# Shaping a nanobody against a NifU domain

The target is the NIF system FeS cluster assembly NifU C-terminal domain-containing protein from Streptomycetaceae.

Target sequence: MTNKDISDEAVSQALAPLAQTLAADDYQLNCARSAPHHVLVTVTAGPAACADCLVPKELIERMALQRLRALGPSAPWAVEVRYPTDPAETITR

Starting nanobody, numbered sequentially along the chain: QVQLVESGGGLVQPGGSLRLSCAASGFTFSKKNMYWVRQPPGKGLEWVSGILRVDNTTIYADSVEGRFTIIRDNDKKMVYLQMTSLKTEDTAVYYCAKGSKDRDPERFKYEGQGTQVTVSS

The two are predicted to dock like this:
């Protein structure tokens, strides 16, 4: 039941407190499902974002995973986080 | 210049408690995420706990969650780590660190000498 019925909206709601925390420092969090229990979390910087204020990537991964485990404790959740400073993004600017 | 001075470490038996303190100066303390990291004997640094500037959200490594509490006092420019139910695996030098840029190799930047915690029978 839990694995089949976990909606994209439930995932977004579970991560909303993390998104609110980042938004206070002018970072936006977007999430998308790349597989039933694999969530891609993308963080982008707003124009007033403070680079020194950004939570290190590995901690965002931990926080997101903790929230997803609350939705489906027995589900094999995995989280991938992309940050605005990731090396794969340097080609765009 | 940035200074972080850790204190409160010591020798304690398993199951015991300690409270670590970190006195900060040389930066706008209330505007920085603050962290505790530790270095076990013969191993690299590992992250322990963090407290975010914006809403004081606390974050813990799985190995310490439920046993450690990070506390921030912006007026006194202090960070504390209340440790309970200590285990021999918690033996390490503990450092506090302020947040830095995400891709900085020293992104949990610590400046102090640290404080030794030894949990031993």
């Amino acid at each position: 039941m839990t694995n089949k019925d976990i909606s994209d909206e439930a995932v977004s709601q579970a991560l909303a407190p993390l998104a609110q925390t980042l938004a206070a420092d002018d970072y936006q969090l977007n999430c998308a499902r790349s597989a039933p229990h694999h969530v891609l979390v993308t963080v982008t910087a707003g124009p007033a974002a403070c680079a020194d204020c950004l939570v290190p990537k590995e901690l965002i991964e931990r926080m997101a995973l903790q929230r997803l485990r609350a939705l489906g404790p027995s589900a094999p959740w995995a989280v991938e986080v992309r940050y605005p400073t990731d090396p794969a993004e340097t080609i765009t600017r | 210049q940035v200074q972080l001075v850790e204190s409160g470490g010591g020798l304690v038996q398993p199951g015991g408690s300690l409270r670590l303190s970190c006195a900060a100066s040389g930066f706008t303390f209330s505007k920085k995420n603050m962290y505790w990291v530790r270095q076990p004997p013969g191993k690299g640094l590992e992250w322990v706990s963090g407290i975010l500037r914006v809403d004081n959200t606390t974050i813990y490594a799985d190995s310490v969650e439920g046993r450690f509490t990070i506390i921030r006092d912006n007026d006194k420019k202090m960070v504390y780590l209340q440790m309970t139910s200590l285990k021999t695996e918690d033996t390490a030098v503990y450092y506090c660190a302020k947040g830095s840029k995400d891709r900085d190799p020293e992104r949990f930047k610590y400046e102090g000498q640290g404080t030794q915690v030894t949990v031993s029978s």

All structures and binding changes here are computed predictions, not measurements.

## The CDR3 loop and the framework face

The first step makes three replacements in the binder: I59V, D102E and R107L. I59 rests against the target's L59 and M63, D102 touches target Y83 and hydrogen-bonds to T85, and R107 forms a salt bridge with target E58. The variant ranks worse, so the starting design remains the baseline. No reliable pose emerges, and the loss cannot be assigned to any one replacement.

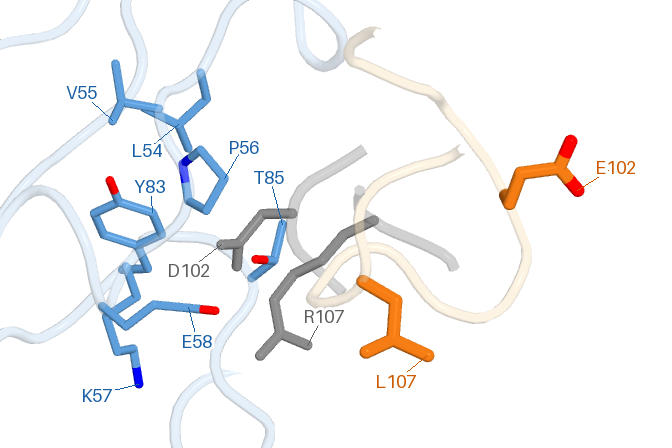
D102E and R107L laid onto the earlier pose near target E58, Y83 and T85, with old side chains gray, new ones orange and target residues blue. Each close-up shows one of several predicted models, with close polar atoms joined by dashes; the description keeps to bonds found in a majority of the models.

Next, K101Y changes a binder lysine that only grazes target D52. It is expected to hurt. The model cannot place the variant with confidence, but losing a positive charge near an aspartate, or adding a bulky ring there, could be responsible.

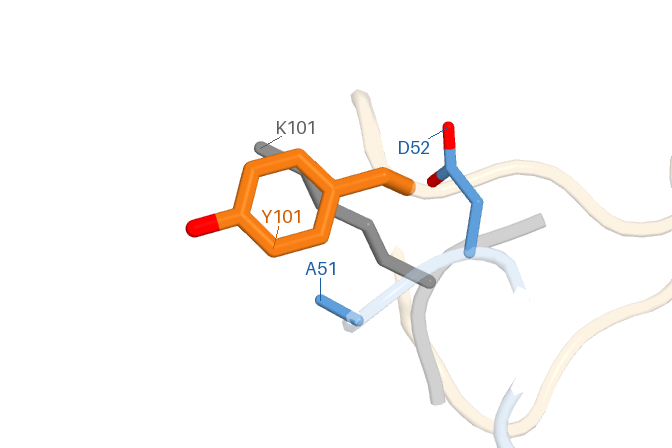
K101Y laid onto the earlier pose, beside target A51 and D52.

I59M and F108Y alter two hydrophobic binder residues: I59 meets target L59 and M63, while F108 lies against target P56 and L59. The pair is predicted to bind worse. Its pose is uncertain, though this greasy patch may be a poor home for a more flexible chain or an added hydroxyl.

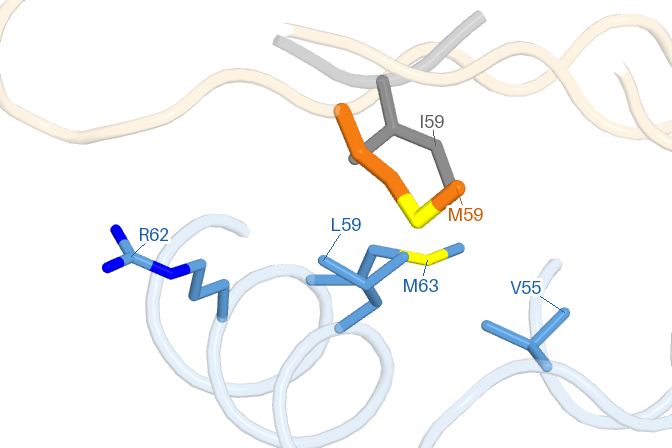
I59M among target V55, L59, R62 and M63.

S100N enlarges a binder serine in faint contact with target D52 and L54. This replacement is expected to reduce affinity. Space may be tight there, but there is no dependable structure to check.

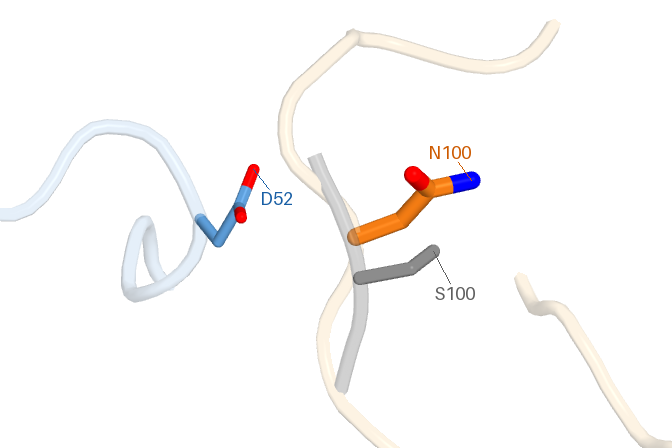
S100N next to target D52.

Another step combines N33M, L52Q and K101N. In the baseline, binder N33 hydrogen-bonds to the backbone of target C53, L52 leans on target V55, and K101 brushes target D52. The combination ranks worse, and its placement is unclear. Methionine cannot reproduce the amide's hydrogen bond, and glutamine is a more polar partner for valine, so either could contribute.

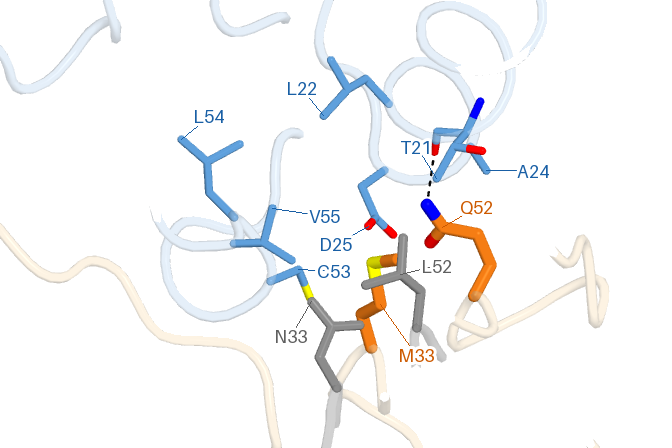
N33M and L52Q with target T21, D25, C53 and V55.

R103Q and R107A remove two arginines from the binder's CDR3, one touching target T85 and the other paired with target E58. The design is predicted to bind better and becomes the baseline. Q103 nestles against target P56 and Y83 and hydrogen-bonds to the backbone of K57, while A107 makes no lasting contact. Elsewhere, binder K101 picks up target A51, W47 loses target R62, and F108 loses target L59.

Glutamine's shorter, neutral side chain plausibly fits closer to the target backbone, although the two replacements are not tested separately. The salt bridge to E58 appears dispensable in this setting.

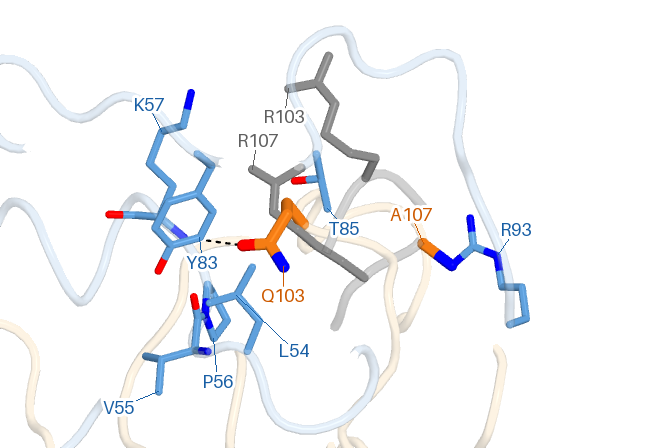
R103Q and R107A near target P56, K57, Y83 and T85, with the old binder laid onto the new pose.

## CDR2 and the surrounding face

D55G strips the side chain from a binder aspartate that hydrogen-bonds to target T21 in the starting design but has no steady partner in this baseline. The change is expected to hurt. Glycine makes no stable contact either, and a hydrogen bond between binder E65 and target Q66 disappears. The effect may be indirect, through a looser CDR2 loop.

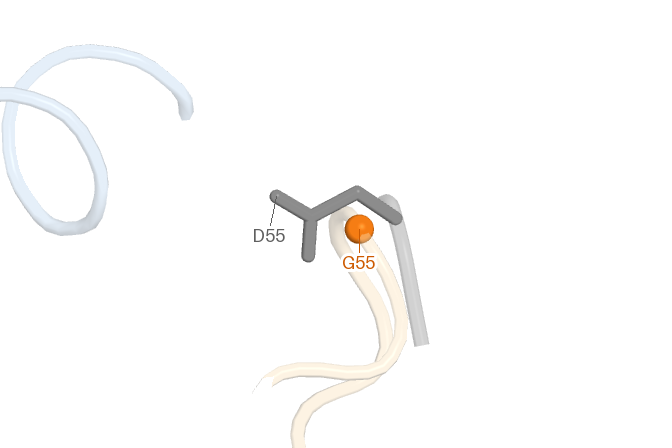
D55G, with no target residue close enough to be drawn.

N33S, Y35P and D102R come together. Binder N33 holds the backbone of target C53, Y35 covers target P56 and L59, and D102 by now lacks a consistent contact. This variant ranks far worse and yields no trustworthy pose. Proline is a natural suspect, since it removes an aromatic surface and can disrupt a beta strand, but the other two may share the blame.

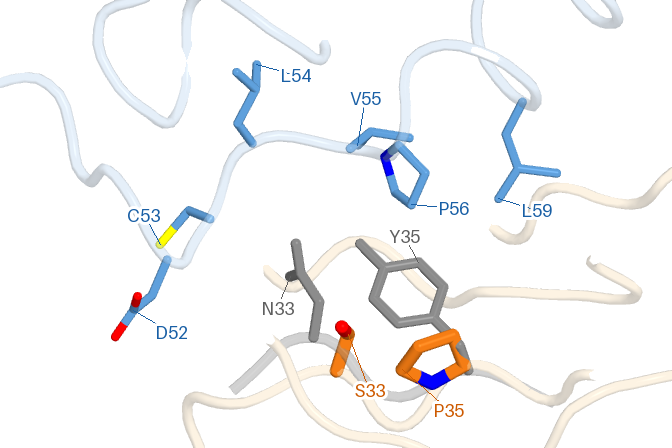
Y35P and N33S laid onto the earlier pose, facing target C53, P56 and L59.

The next step tries R53Y, D102V and A107Q. Of these binder positions, only R53 steadily engages the target, forming a salt bridge with D25 and resting on C53. Predicted binding is far worse. With the pose unresolved, one possibility is that tyrosine suits the acidic D25 poorly, though the CDR3 changes could also matter.

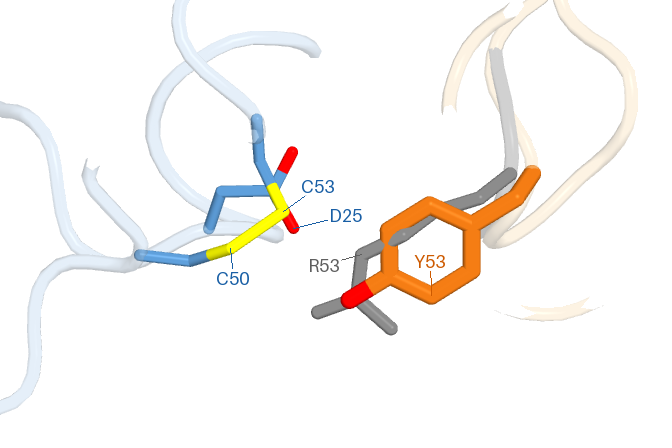
R53Y laid onto the earlier pose, near target D25, C50 and C53.

I59W, S100N and Q103F each add bulk to the binder. I59 sits on target L59 and M63; S100 skims target A51, D52 and L54; and Q103 contacts target P56, Y83 and the K57 backbone. Together they are expected to reduce affinity sharply. No convincing pose results, but phenylalanine cannot keep glutamine's side-chain hydrogen bonding, tryptophan may crowd its patch, and S100N already ranks worse alone.

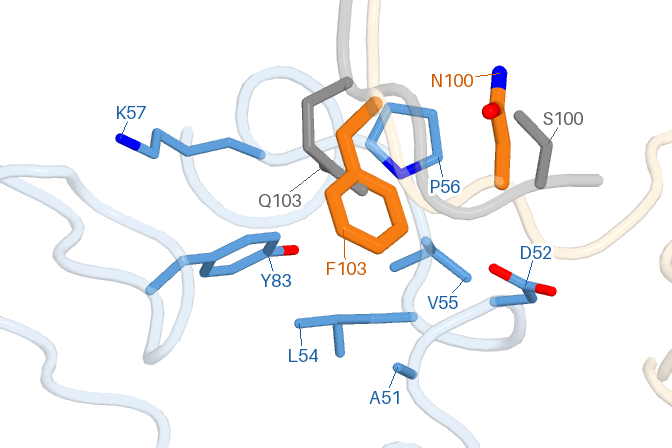
Q103F and S100N with target D52, L54, P56, K57 and Y83.

With N33I, V54W and I59Q, the binder contacts at stake are N33's bond to the target C53 backbone, V54's contact with target A24, and I59's with target L59 and M63. The result ranks far worse, without a well-defined pose. The chemistry suggests several mismatches: a polar contact turns greasy, a greasy one turns polar, and a compact residue becomes very large.

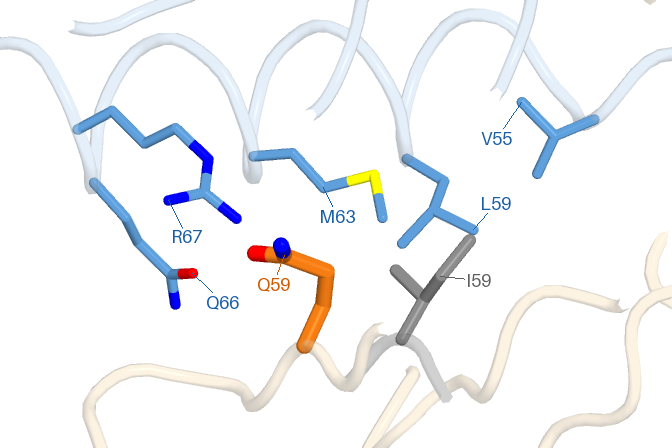
I59Q among target V55, L59, M63 and Q66.

## The edges of the interface

D102N, D104Y and A107D rearrange the charges on CDR3 at three binder positions with no persistent target contact. The trio is expected to enhance affinity and is carried forward. N102 just reaches target P56, while Y104 and D107 find no steady partner. These contacts do not explain the gain, which might reflect loop shape or overall charge.

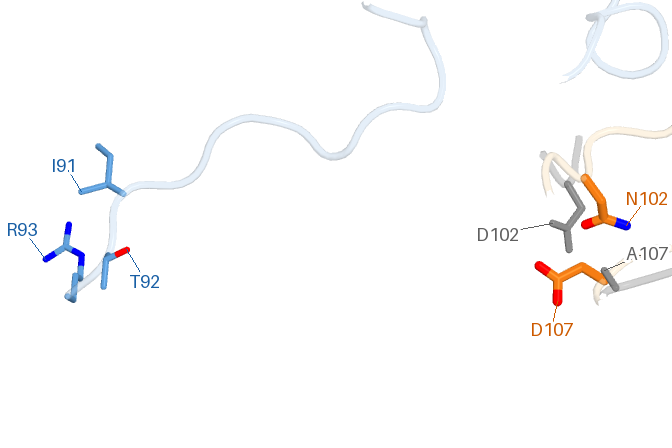
D102N and A107D with target I91, T92 and R93.

Back in CDR2, N56G and T57I replace a binder asparagine with no regular contact and a threonine that lightly touches target T21 and M63. The variant is predicted to bind worse. I57 settles against T21, but two contacts present in this baseline vanish: binder D55's hydrogen bond to T21, and Q103's contact with target T85. The new packing may not repay what is lost.

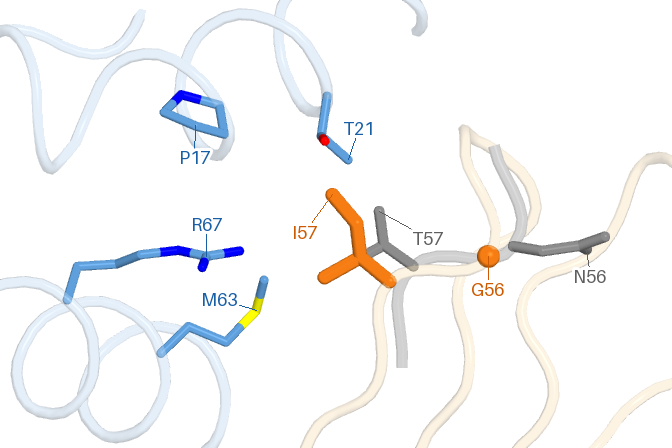
T57I and N56G near target P17, T21, M63 and R67.

R53H, on its own, changes the binder arginine that pairs with target D25 and lies against C53. It ranks better and joins the baseline. H53 both hydrogen-bonds to D25 and presses against it. A compact ring that donates a hydrogen bond may serve this aspartate better than a long, flexible arginine. The earlier tyrosine also offers a ring and a donor, but reaches farther and is tested only alongside other changes.

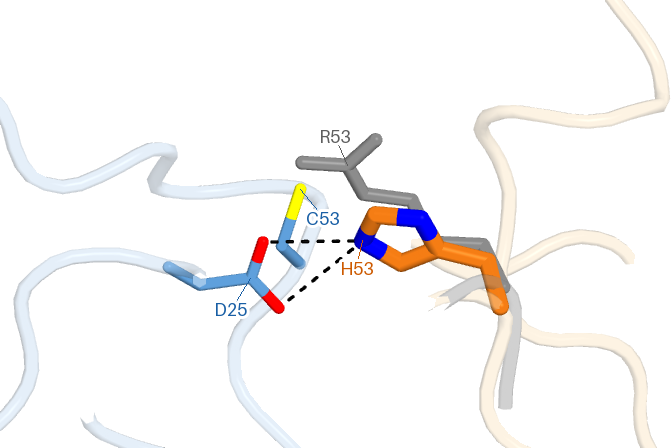
R53H beside target D25 and C53.

## Around the target's P56

Y35R and N102S alter the binder tyrosine lying over target P56 and L59 and the asparagine at the fringe of P56. This step is expected to hurt badly, and the model finds no secure placement. Putting a charge against a hydrophobic patch is a likely cause. Both variants that lose Y35 fare very poorly, although neither isolates it.

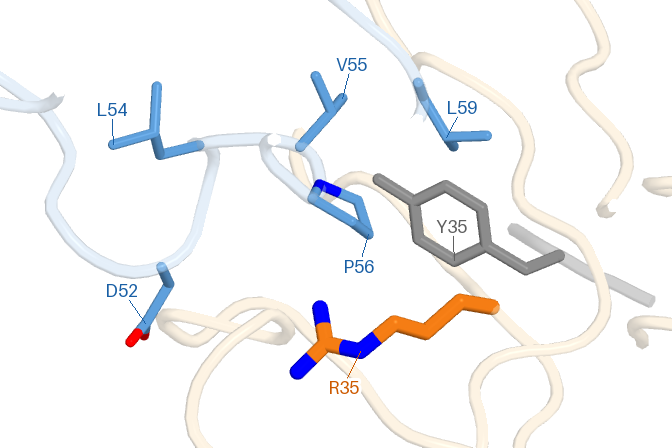
Y35R facing target V55, P56 and L59.

P105M replaces a CDR3 proline that has no sustained contact with the target. The design is predicted to bind far worse. M105 does reach target P56, E58 and L59, but the whole pose shifts. Binder W47 trades target P56 for R62, L52 trades target V55 for T21, and Q103 gains a main-chain hydrogen bond with target K57, while N33 loses its bond to target C53. Proline may hold the loop in a useful shape, and the new contacts seem to come at the expense of better ones.

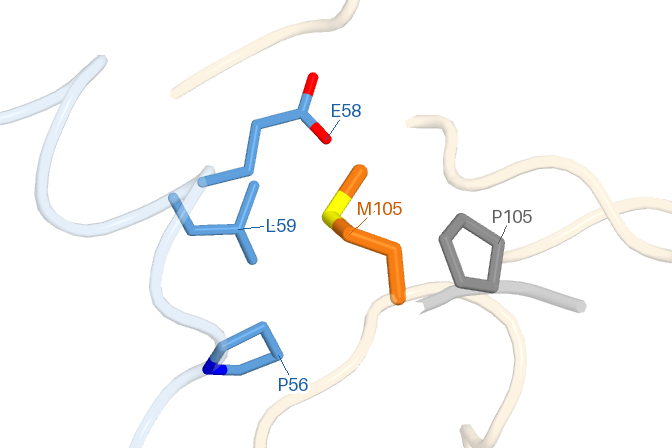
P105M with target P56, E58 and L59.

K32Q, N102S and Q103N shorten three binder side chains. K32 forms a salt bridge with target D52, N102 grazes target P56, and Q103 touches target P56, Y83 and T85 while bonding to the K57 backbone. The variant ranks worse. Q32 hardly reaches D52, S102 still grazes P56, and N103 keeps K57 and Y83 but lets go of P56 and T85. The lost charge pair and the shorter reach at 103 are both plausible causes.

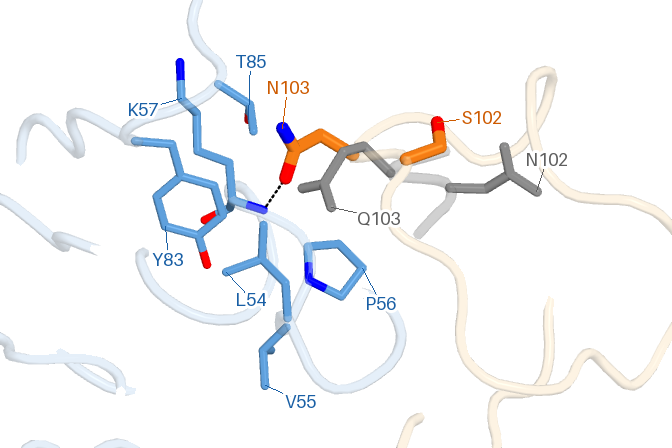
Q103N and N102S near target P56, K57, Y83 and T85.

## The whole interface

The best design carries R53H, D102N, R103Q, D104Y and R107D, the last by way of alanine. It ranks far better than the start, and its interface is predicted with moderate confidence.

Final sequence: QVQLVESGGGLVQPGGSLRLSCAASGFTFSKKNMYWVRQPPGKGLEWVSGILHVDNTTIYADSVEGRFTIIRDNDKKMVYLQMTSLKTEDTAVYYCAKGSKNQYPEDFKYEGQGTQVTVSS

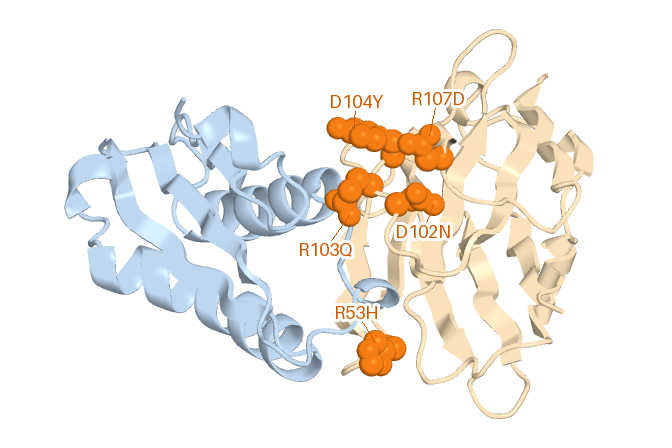
The final complex, with the target pale blue, the binder pale orange and side chains that differ from the start as orange spheres.

The predictions favor a hydrophobic center over target V55, P56, L59 and M63, supplied by the binder's aromatic Y35 and W47 and aliphatic L52 and I59. Nearby, the compact binder V54 covers target A24.

Around that center, they favor polar side chains of suitable length: a positive K32 for target D52, an N33 amide for the target C53 backbone, H53 for target D25, and D55 for target T21. Binder Q103 bonds to the target K57 backbone while reaching P56, Y83 and T85, and binder K101 lies against target A51. Histidine over arginine at 53 is the only gain traced to a single replacement; many of the other preferences rest on combined changes.

The modelled results argue against proline, charged or more polar residues in the hydrophobic center, and against extra bulk at binder positions 100 and 101. They also favor keeping D55 and P105, since a residue with no steady target contact may still support the contacts around it.